# Reading mutations in a minibinder against a RES domain protein

The target is a RES domain-containing protein from Streptosporangiaceae.

Target sequence: MTRWLICSLTTGGPQMIPPREYTLVRFPFAAESYDPDKLHPAQQPDTGRTVTSSDPRAGLIWPRHDAWAHLAAMMVWQDIADLDAADRPTHVRHRFVRDPLNLVTGYDSTATSDHRPRPAGTGGTCRTKTWPIFVHPGTPLGYLVYHDAALPMRLESAEFKVSYTMEAA

Starting binder: SKDEEENQEVIEEYKGNPELVKIYLQFAKSFKKNLLDAKAYGMSLAFLEEMRDDMIASFIKEVGPKNKKIIAMFEKAANRKVREVS

In silico complex, binder last:
């Protein structure tokens, strides 16, 4: 029998993303869009410690199996008109990361996309991506975003989803 | 205004380091604008506090963690701004 494991996360509000570095997007605990298998636990599988939704670890999905997984994500940025012209970004980027905590196989980012922001005054830049990767128990997954504005940018919302199948015993 | 008082305090304290003053003023202006926009959208106090924490973390990265006094000044001002709008 085929069993689906699914974790679907959505932000509860905007996040300020610092300039010129990839940043792990955070998602609120106990407000997951769909996480029946608890792949997004507040109690961290590697340390046993409970973290809050403001902790960078709130961005992590923890697969429970060795499996071929499908990842999907979406980022929505503030309109660049909200920044003074000299401060505006020329690039917004996003990618997935496997093992960002260096627990097993080491920090391994994949599926980088680089985009020119929407023109000022035409709305916020919105991009989606999907990417399959192999996943492992104890090796968490994350969604990273990036911008090159001069000041922190508002990530208005984001979503991060992981699904995989396996044959149940 | 209290914003102007906070800005002037940094300008005087760091008059020999115009780069740090510039960074502080840019971040303070940016945070105030984002805070007012978020409040106008009806964001909860919890989200305003997350926004504050994100801005403080980004400021620390920009000035470097060794610049403890200007970081403390930014933290104090950011905390006051959240209380004022909430």
């Amino acid at each position: 029998m085929t069993r689906w494991l699914i974790c679907s996360l959505t932000t509860g509000g905007p996040q300020m993303i610092p300039p010129r570095e990839y940043t792990l997007v955070r998602f609120p605990f106990a407000a997951e869009s769909y996480d029946p298998d608890k792949l997004h636990p507040a109690q961290q599988p590697d340390t046993g410690r409970t973290v809050t939704s403001s902790d960078p670890r709130a961005g992590l999905i923890w697969p429970r199996h060795d499996a071929w997984a499908h990842l999907a994500a979406m980022m929505v940025w503030q309109d660049i008109a909200d920044l003074d012209a000299a401060d505006r970004p020329t690039h917004v980027r996003h990618r997935f990361v496997r093992d960002p905590l260096n627990l097993v196989t080491g920090y391994d980012s994949t599926a980088t996309s680089d985009h020119r922001p929407r023109p000022a005054g035409t709305g916020g830049t919105c991009r989606t991506k999907t990417w399959p990767i192999f996943v492992h128990p104890g090796t968490p997954l994350g969604y990273l975003v990036y911008h090159d504005a001069a000041l922190p940018m508002r990530l208005e919302s984001a979503e991060f989803k992981v699904s995989y199948t396996m044959e149940a015993a | 205004s209290k914003d102007e008082e906070e800005n002037q305090e940094v300008i005087e304290e760091y008059k020999g380091n115009p780069e740090l003053v510039k960074i502080y003023l840019q971040f303070a202006k940016s945070f105030k604008k984002n805070l007012l926009d978020a409040k106008a959208y009806g964001m909860s106090l919890a989200f305003l506090e997350e926004m504050r924490d994100d801005m403080i973390a980004s400021f620390i990265k920009e000035v470097g963690p060794k610049n403890k006094k200007i970081i403390a000044m930014f933290e104090k001002a950011a905390n006051r701004k959240v209380r004022e709008v909430s």

All structures and binding effects here are computed predictions, not measurements.

## Trial 1

Q: The starting binder is the first parent sequence, the design to beat. Its Ser30 grazes target Leu151 and Pro152, and its Met55 rests on target Met16 and Pro152. Does mutating serine 30 to phenylalanine and methionine 55 to aspartate weaken predicted binding?

A: Yes, greatly. No reliable binding position emerges. Burying a charge may be costly, but either mutation could be responsible.

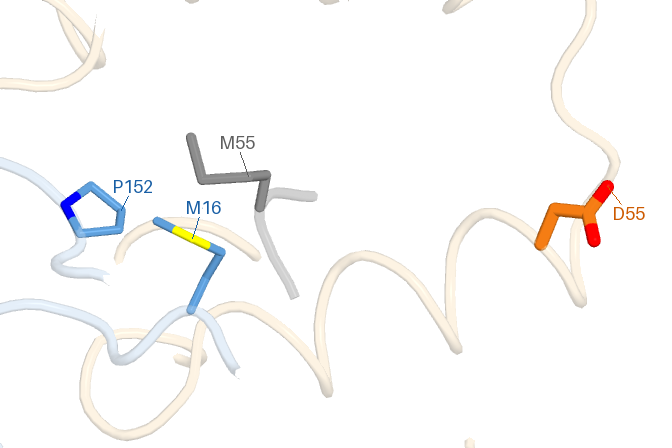
Methionine 55 to aspartate, overlaid on the parent's pose, with the old side chain gray, the new orange, and target Met16 and Pro152 blue. These views use one predicted model apiece and draw its polar contacts as dashes; the discussion ignores those that don't recur across predictions.

## Trial 2

Q: The binder's loop residue Met43 touches target Pro14. Where does mutating serine 30 to isoleucine and methionine 43 to leucine leave the design?

A: Far behind the parent sequence in the predictions. Its placement is uncertain, and the two effects cannot be separated.

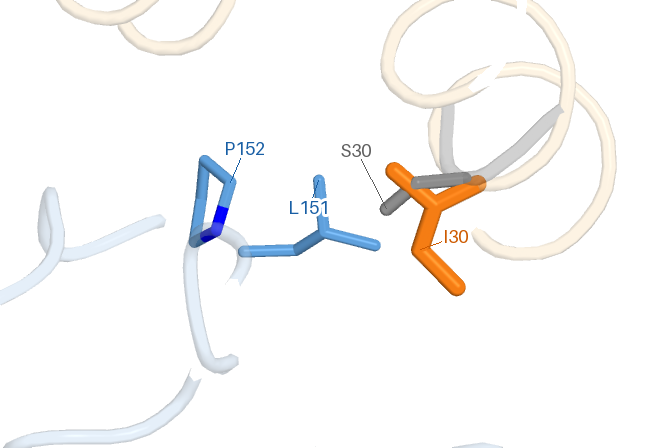
Serine 30 to isoleucine, overlaid on the parent's pose beside target Leu151 and Pro152.

## Trial 3

Q: Ser58, in the binder's third helix, lies against target Pro18. Is serine 58 to methionine better, worse or a tie?

A: Far worse, as modelled, with no convincing complex. The longer side chain may not fit.

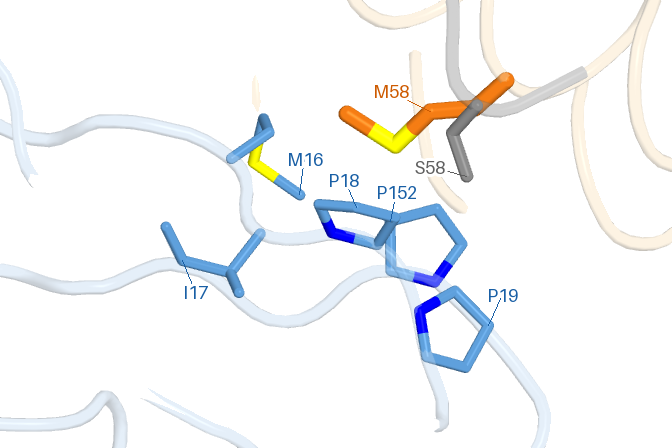
Serine 58 to methionine, near target Pro18 and Pro19.

## Trial 4

Q: On that helix, Asp54 touches target Met16, hydrogen-bonds to its backbone and forms a salt bridge with target Arg26. Is binding expected to loosen after mutating aspartate 54 to valine?

A: Yes, and the binder's position becomes doubtful. Valine can make neither polar bond, and apparently nothing here compensates.

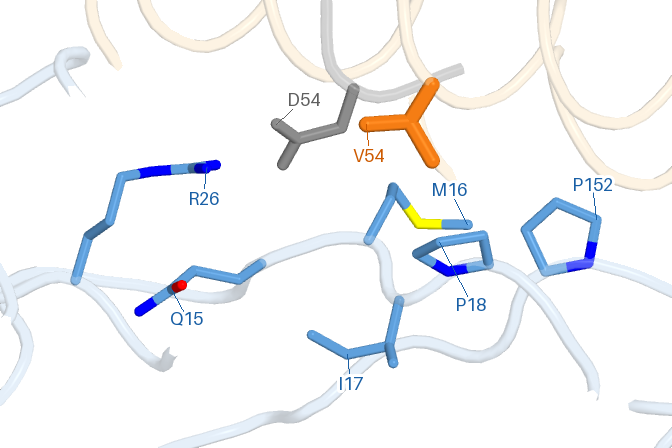
Aspartate 54 to valine, near target Met16 and Arg26.

## Trial 5

Q: Ser30, in the binder's second helix, only brushes target Leu151 and Pro152. How does serine 30 to valine compare with the parent sequence?

A: It is predicted to trail badly, without a settled pose. Valine's branching near the backbone may crowd the site or strain the helix.

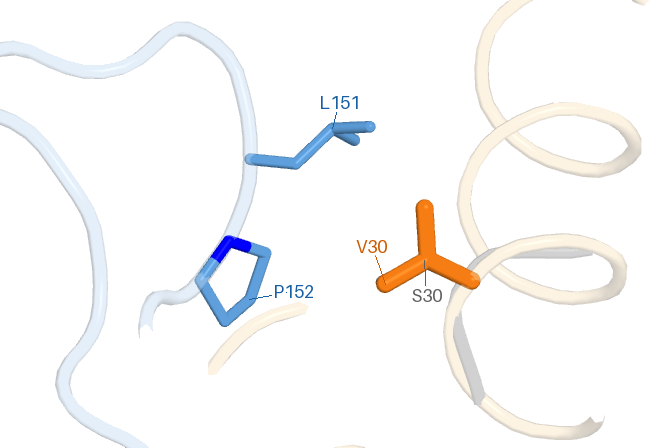
Serine 30 to valine, overlaid on the parent's pose beside target Leu151 and Pro152.

## Trial 6

Q: Binder Met43, Asp54 and Met55 together contact target Pro14, Met16, Arg26 and Pro152. How would you rate combining methionine 43 to valine, aspartate 54 to proline and methionine 55 to leucine?

A: Much worse by prediction, with no dependable placement. Proline tends to break helices, making it a suspect, though an unproven one.

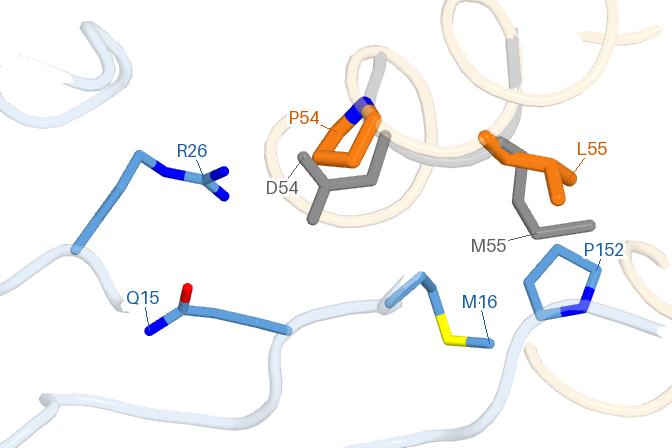
Aspartate 54 to proline and methionine 55 to leucine, overlaid on the parent's pose near target Met16, Arg26 and Pro152.

## Trial 7

Q: Gln26, in the binder's second helix, leans on target Leu151. Will glutamine 26 to isoleucine reduce predicted affinity?

A: Yes, sharply, and the complex is poorly defined. This spot may need glutamine's polar tip.

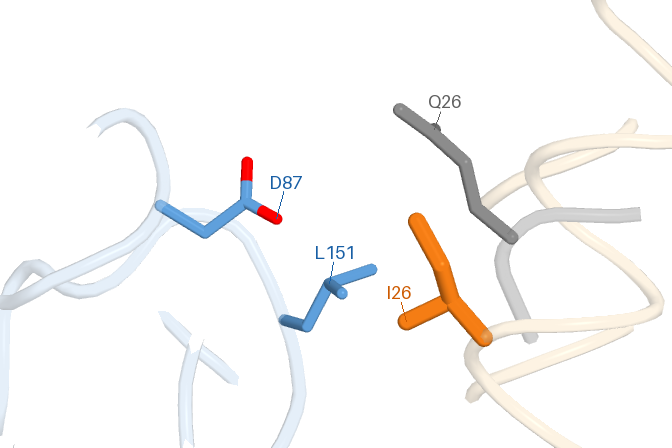
Glutamine 26 to isoleucine, near target Asp87 and Leu151.

## Trial 8

Q: Binder Asp54 and Met55 both touch target Met16. Where does pairing aspartate 54 to valine with methionine 55 to phenylalanine rank?

A: Ahead in predicted binding, so this becomes the parent sequence. Both new residues contact target Met16 and Pro152, and Val54 also reaches target Pro18. Elsewhere some packing shifts, and binder Gln26 gains a hydrogen bond to target Asp87.

Since valine alone loses, phenylalanine makes the difference in this pairing. It probably fills out a nonpolar cluster that repays the loss of aspartate's polar bonds.

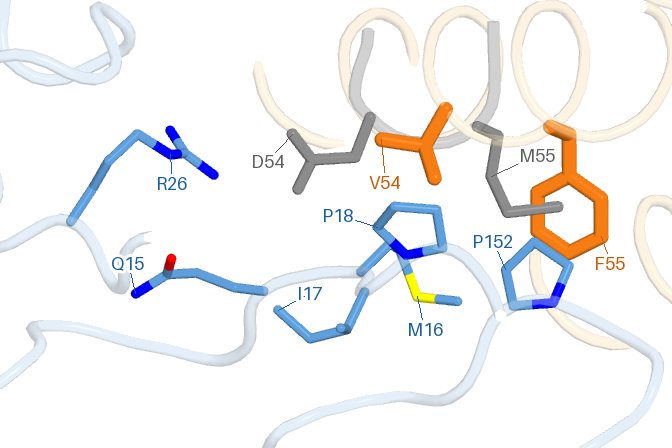
Aspartate 54 to valine and methionine 55 to phenylalanine, near target Met16, Pro18 and Pro152.

## Trial 9

Q: Binder Met43 still sits against target Pro14. Does methionine 43 to lysine win, lose or tie?

A: It wins in the predictions and is kept. Lysine touches the same proline, so the contacts do not explain the gain.

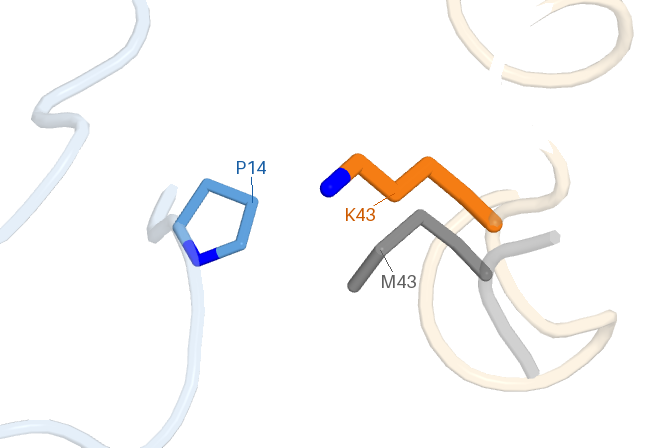
Methionine 43 to lysine, beside target Pro14.

## Trial 10

Q: Binder Ser30 now rests against target Leu151. Will the target be held less tightly after mutating serine 30 to tyrosine?

A: Yes, as computed. Yet Tyr30 contacts target Leu83 and Leu151 and hydrogen-bonds to the target's Gln78 and Pro152 backbone, while binder Lys33 gains a salt bridge to target Asp82. Accommodating the ring may cost more than these contacts return.

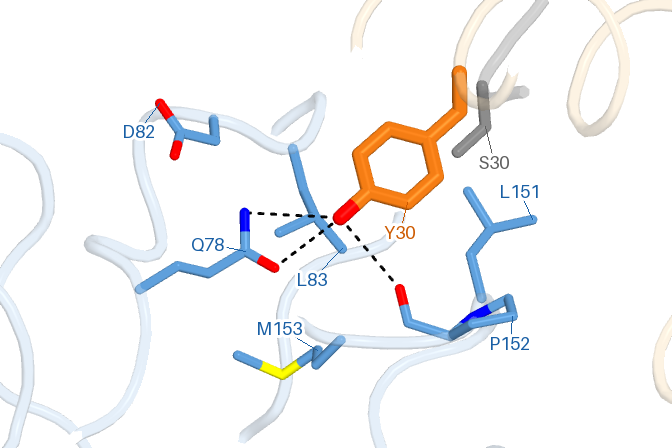
Serine 30 to tyrosine, among target Gln78, Leu83, Leu151 and Pro152.

## Trial 11

Q: Tyr41, in the binder's second helix, has no lasting contact with the target. Where does tyrosine 41 to arginine stand against the parent sequence?

A: Ahead, by prediction, and it carries forward. Arg41 forms a salt bridge with target Glu156 and lies against target Arg154, which now pairs with binder Asp37. These attractions plausibly outweigh repulsion between the arginines.

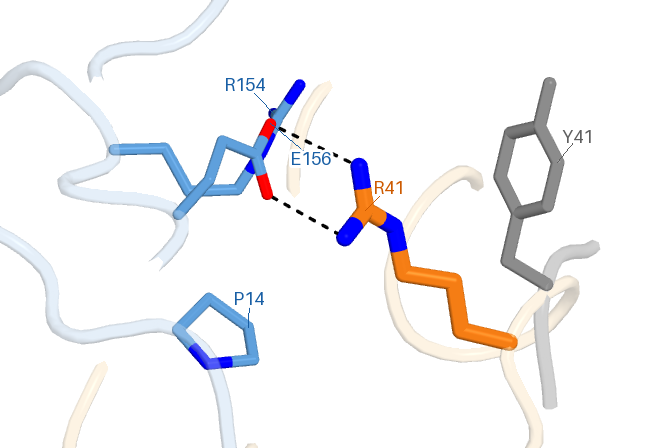
Tyrosine 41 to arginine, near target Arg154 and Glu156.

## Trial 12

Q: With binder Arg41 bridging to target Glu156, is arginine 41 to lysine better, worse or equivalent?

A: Worse, as modelled. Lysine loses the bridge but stays near the positive charge of target Arg154, which also loses its hydrogen bond to binder Asn34. Arginine's reach and broad tip seem to matter beyond charge alone.

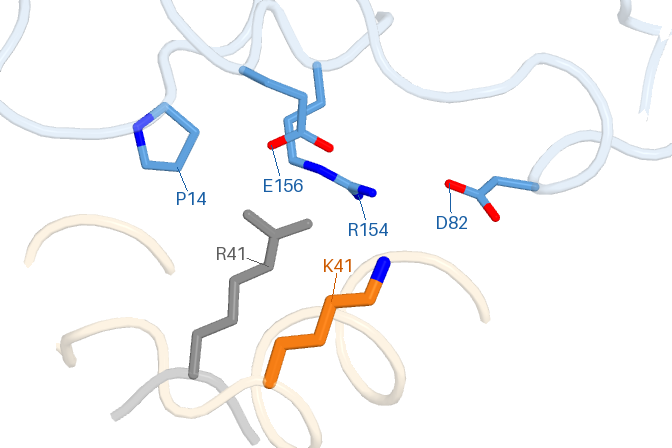
Arginine 41 to lysine, near target Arg154 and Glu156.

## Trial 13

Q: Binder Lys43 contacts target Pro14. Does lysine 43 to leucine loosen predicted binding?

A: No, it tightens it, and leucine joins the parent sequence. Leu43 keeps the proline contact, binder Phe47 gains packing against target Gln15 and Met16, and binder Glu50 hydrogen-bonds to that methionine's backbone. Leucine may seat the loop and adjoining helix better. This also casts suspicion on isoleucine in trial 2.

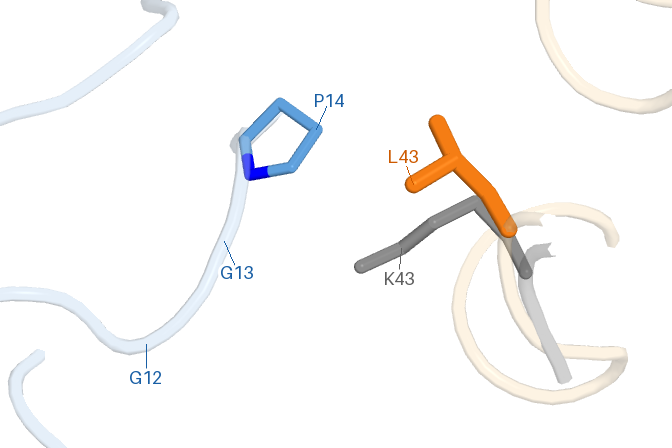
Lysine 43 to leucine, beside target Gly12, Gly13 and Pro14.

## Trial 14

Q: Binder Ser30 touches target Leu151, while binder Lys33 and Asn34 hydrogen-bond to the target's Asp82 backbone and Arg154, respectively. Where do serine 30 to tryptophan, lysine 33 to tryptophan and asparagine 34 to aspartate together place the design?

A: Far behind in computed binding. Both tryptophans contact target Asp82, and Asp34 forms a salt bridge with target Arg154. Crowding at binder position 30 would fit earlier results, but no mutation is isolated.

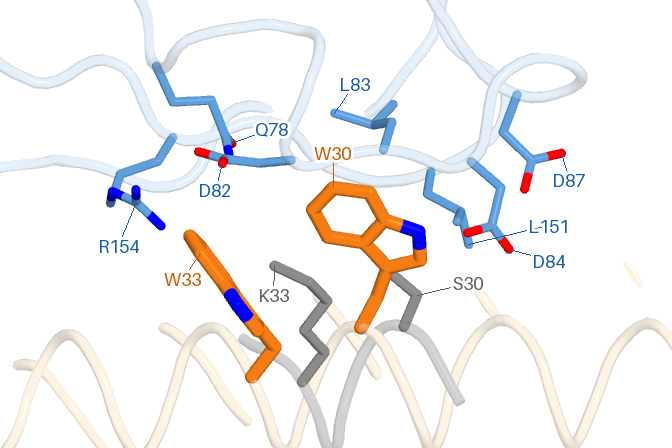
Serine 30 and lysine 33 to tryptophan, near target Asp82, Leu83 and Leu151.

## Trial 15

Q: Binder Ser30 meets target Leu151, Arg41 pairs with target Glu156, and Glu62, in the third helix, skims target Arg20. What is your verdict on combining serine 30 to threonine, arginine 41 to asparagine and glutamate 62 to glutamine?

A: Worse, the prediction says. Thr30 retains its contact, Gln62 just reaches target Ala150, and Asn41 makes no stable contact. The missing salt bridge may contribute.

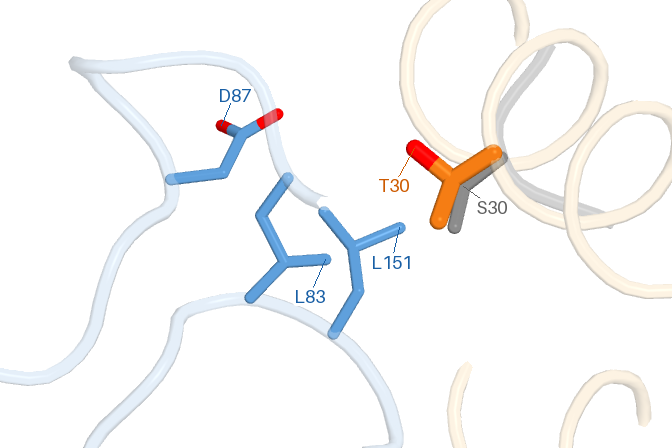
Serine 30 to threonine, near target Leu83, Asp87 and Leu151.

## Trial 16

Q: Binder Arg41 pairs with target Glu156, and Val54 nestles among target Met16, Pro18 and Pro152. Will arginine 41 to glutamine plus valine 54 to isoleucine weaken binding?

A: No, predicted binding is about equal, and the parent sequence stays. Ile54 keeps valine's partners, while Gln41 merely grazes target Arg154. Reduced repulsion or fuller packing might offset the lost bridge.

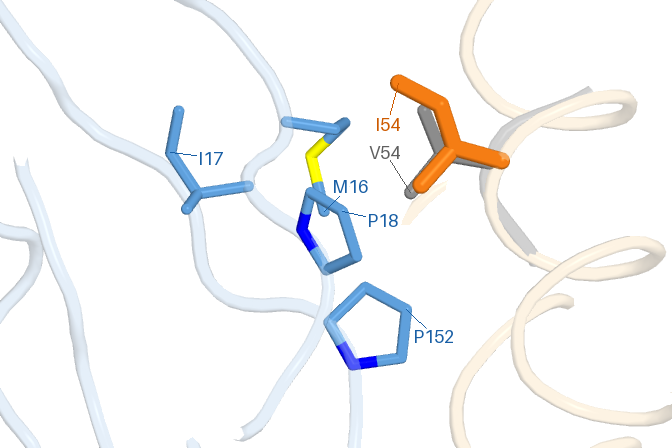
Valine 54 to isoleucine, among target Met16, Pro18 and Pro152.

## Trial 17

Q: Asn7, in the binder's first helix, has no persistent target contact. In its third, Met51 touches target Met16 and Glu62 brushes target Arg20. Where does combining asparagine 7 to aspartate, methionine 51 to isoleucine and glutamate 62 to arginine rank?

A: Ahead of the parent sequence, as predicted, and all three are kept. Asp7 remains unengaged, Ile51 still contacts target Met16, and Arg62 hydrogen-bonds to the backbone of target Ala150. That bond may help, but the credit cannot be assigned.

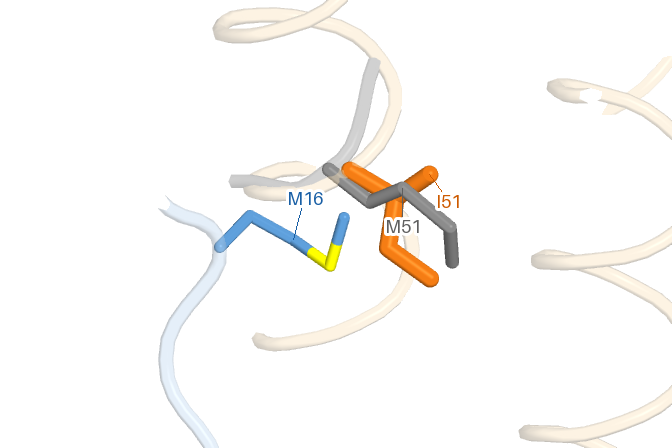
Methionine 51 to isoleucine, beside target Met16.

## What this target wants

The best design comes from trial 17 and is predicted to bind far better than the start.

Final binder: SKDEEEDQEVIEEYKGNPELVKIYLQFAKSFKKNLLDAKARGLSLAFLEEIRDVFIASFIKRVGPKNKKIIAMFEKAANRKVREVS

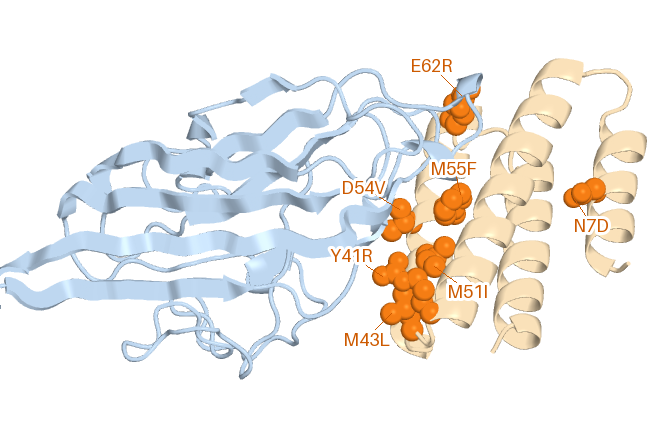
The final complex, with the target pale blue, the binder pale orange and side chains that differ from the start as orange spheres.

The predictions favor nonpolar side chains over the target's Pro14, Met16, Pro18 and Pro152, supplied by binder Leu43, Phe47, Ile51, Val54 and Phe55. Valine 54 is favored alongside Phe55, but not alongside methionine.

Around this patch, they favor polar partners: binder Gln26 for target Asp87, Lys29 for target Asp84, Arg41 for target Glu156, Glu50 for the target's Arg26 and Met16 backbone, and Arg62 for the target's Ala150 backbone. Of these binder positions, only 26 and 41 are tested individually.

They favor keeping small serines at binder positions 30 and 58, and avoiding isoleucine at 26, lysine at 41 and, less certainly, proline at 54 or a negative charge at 55.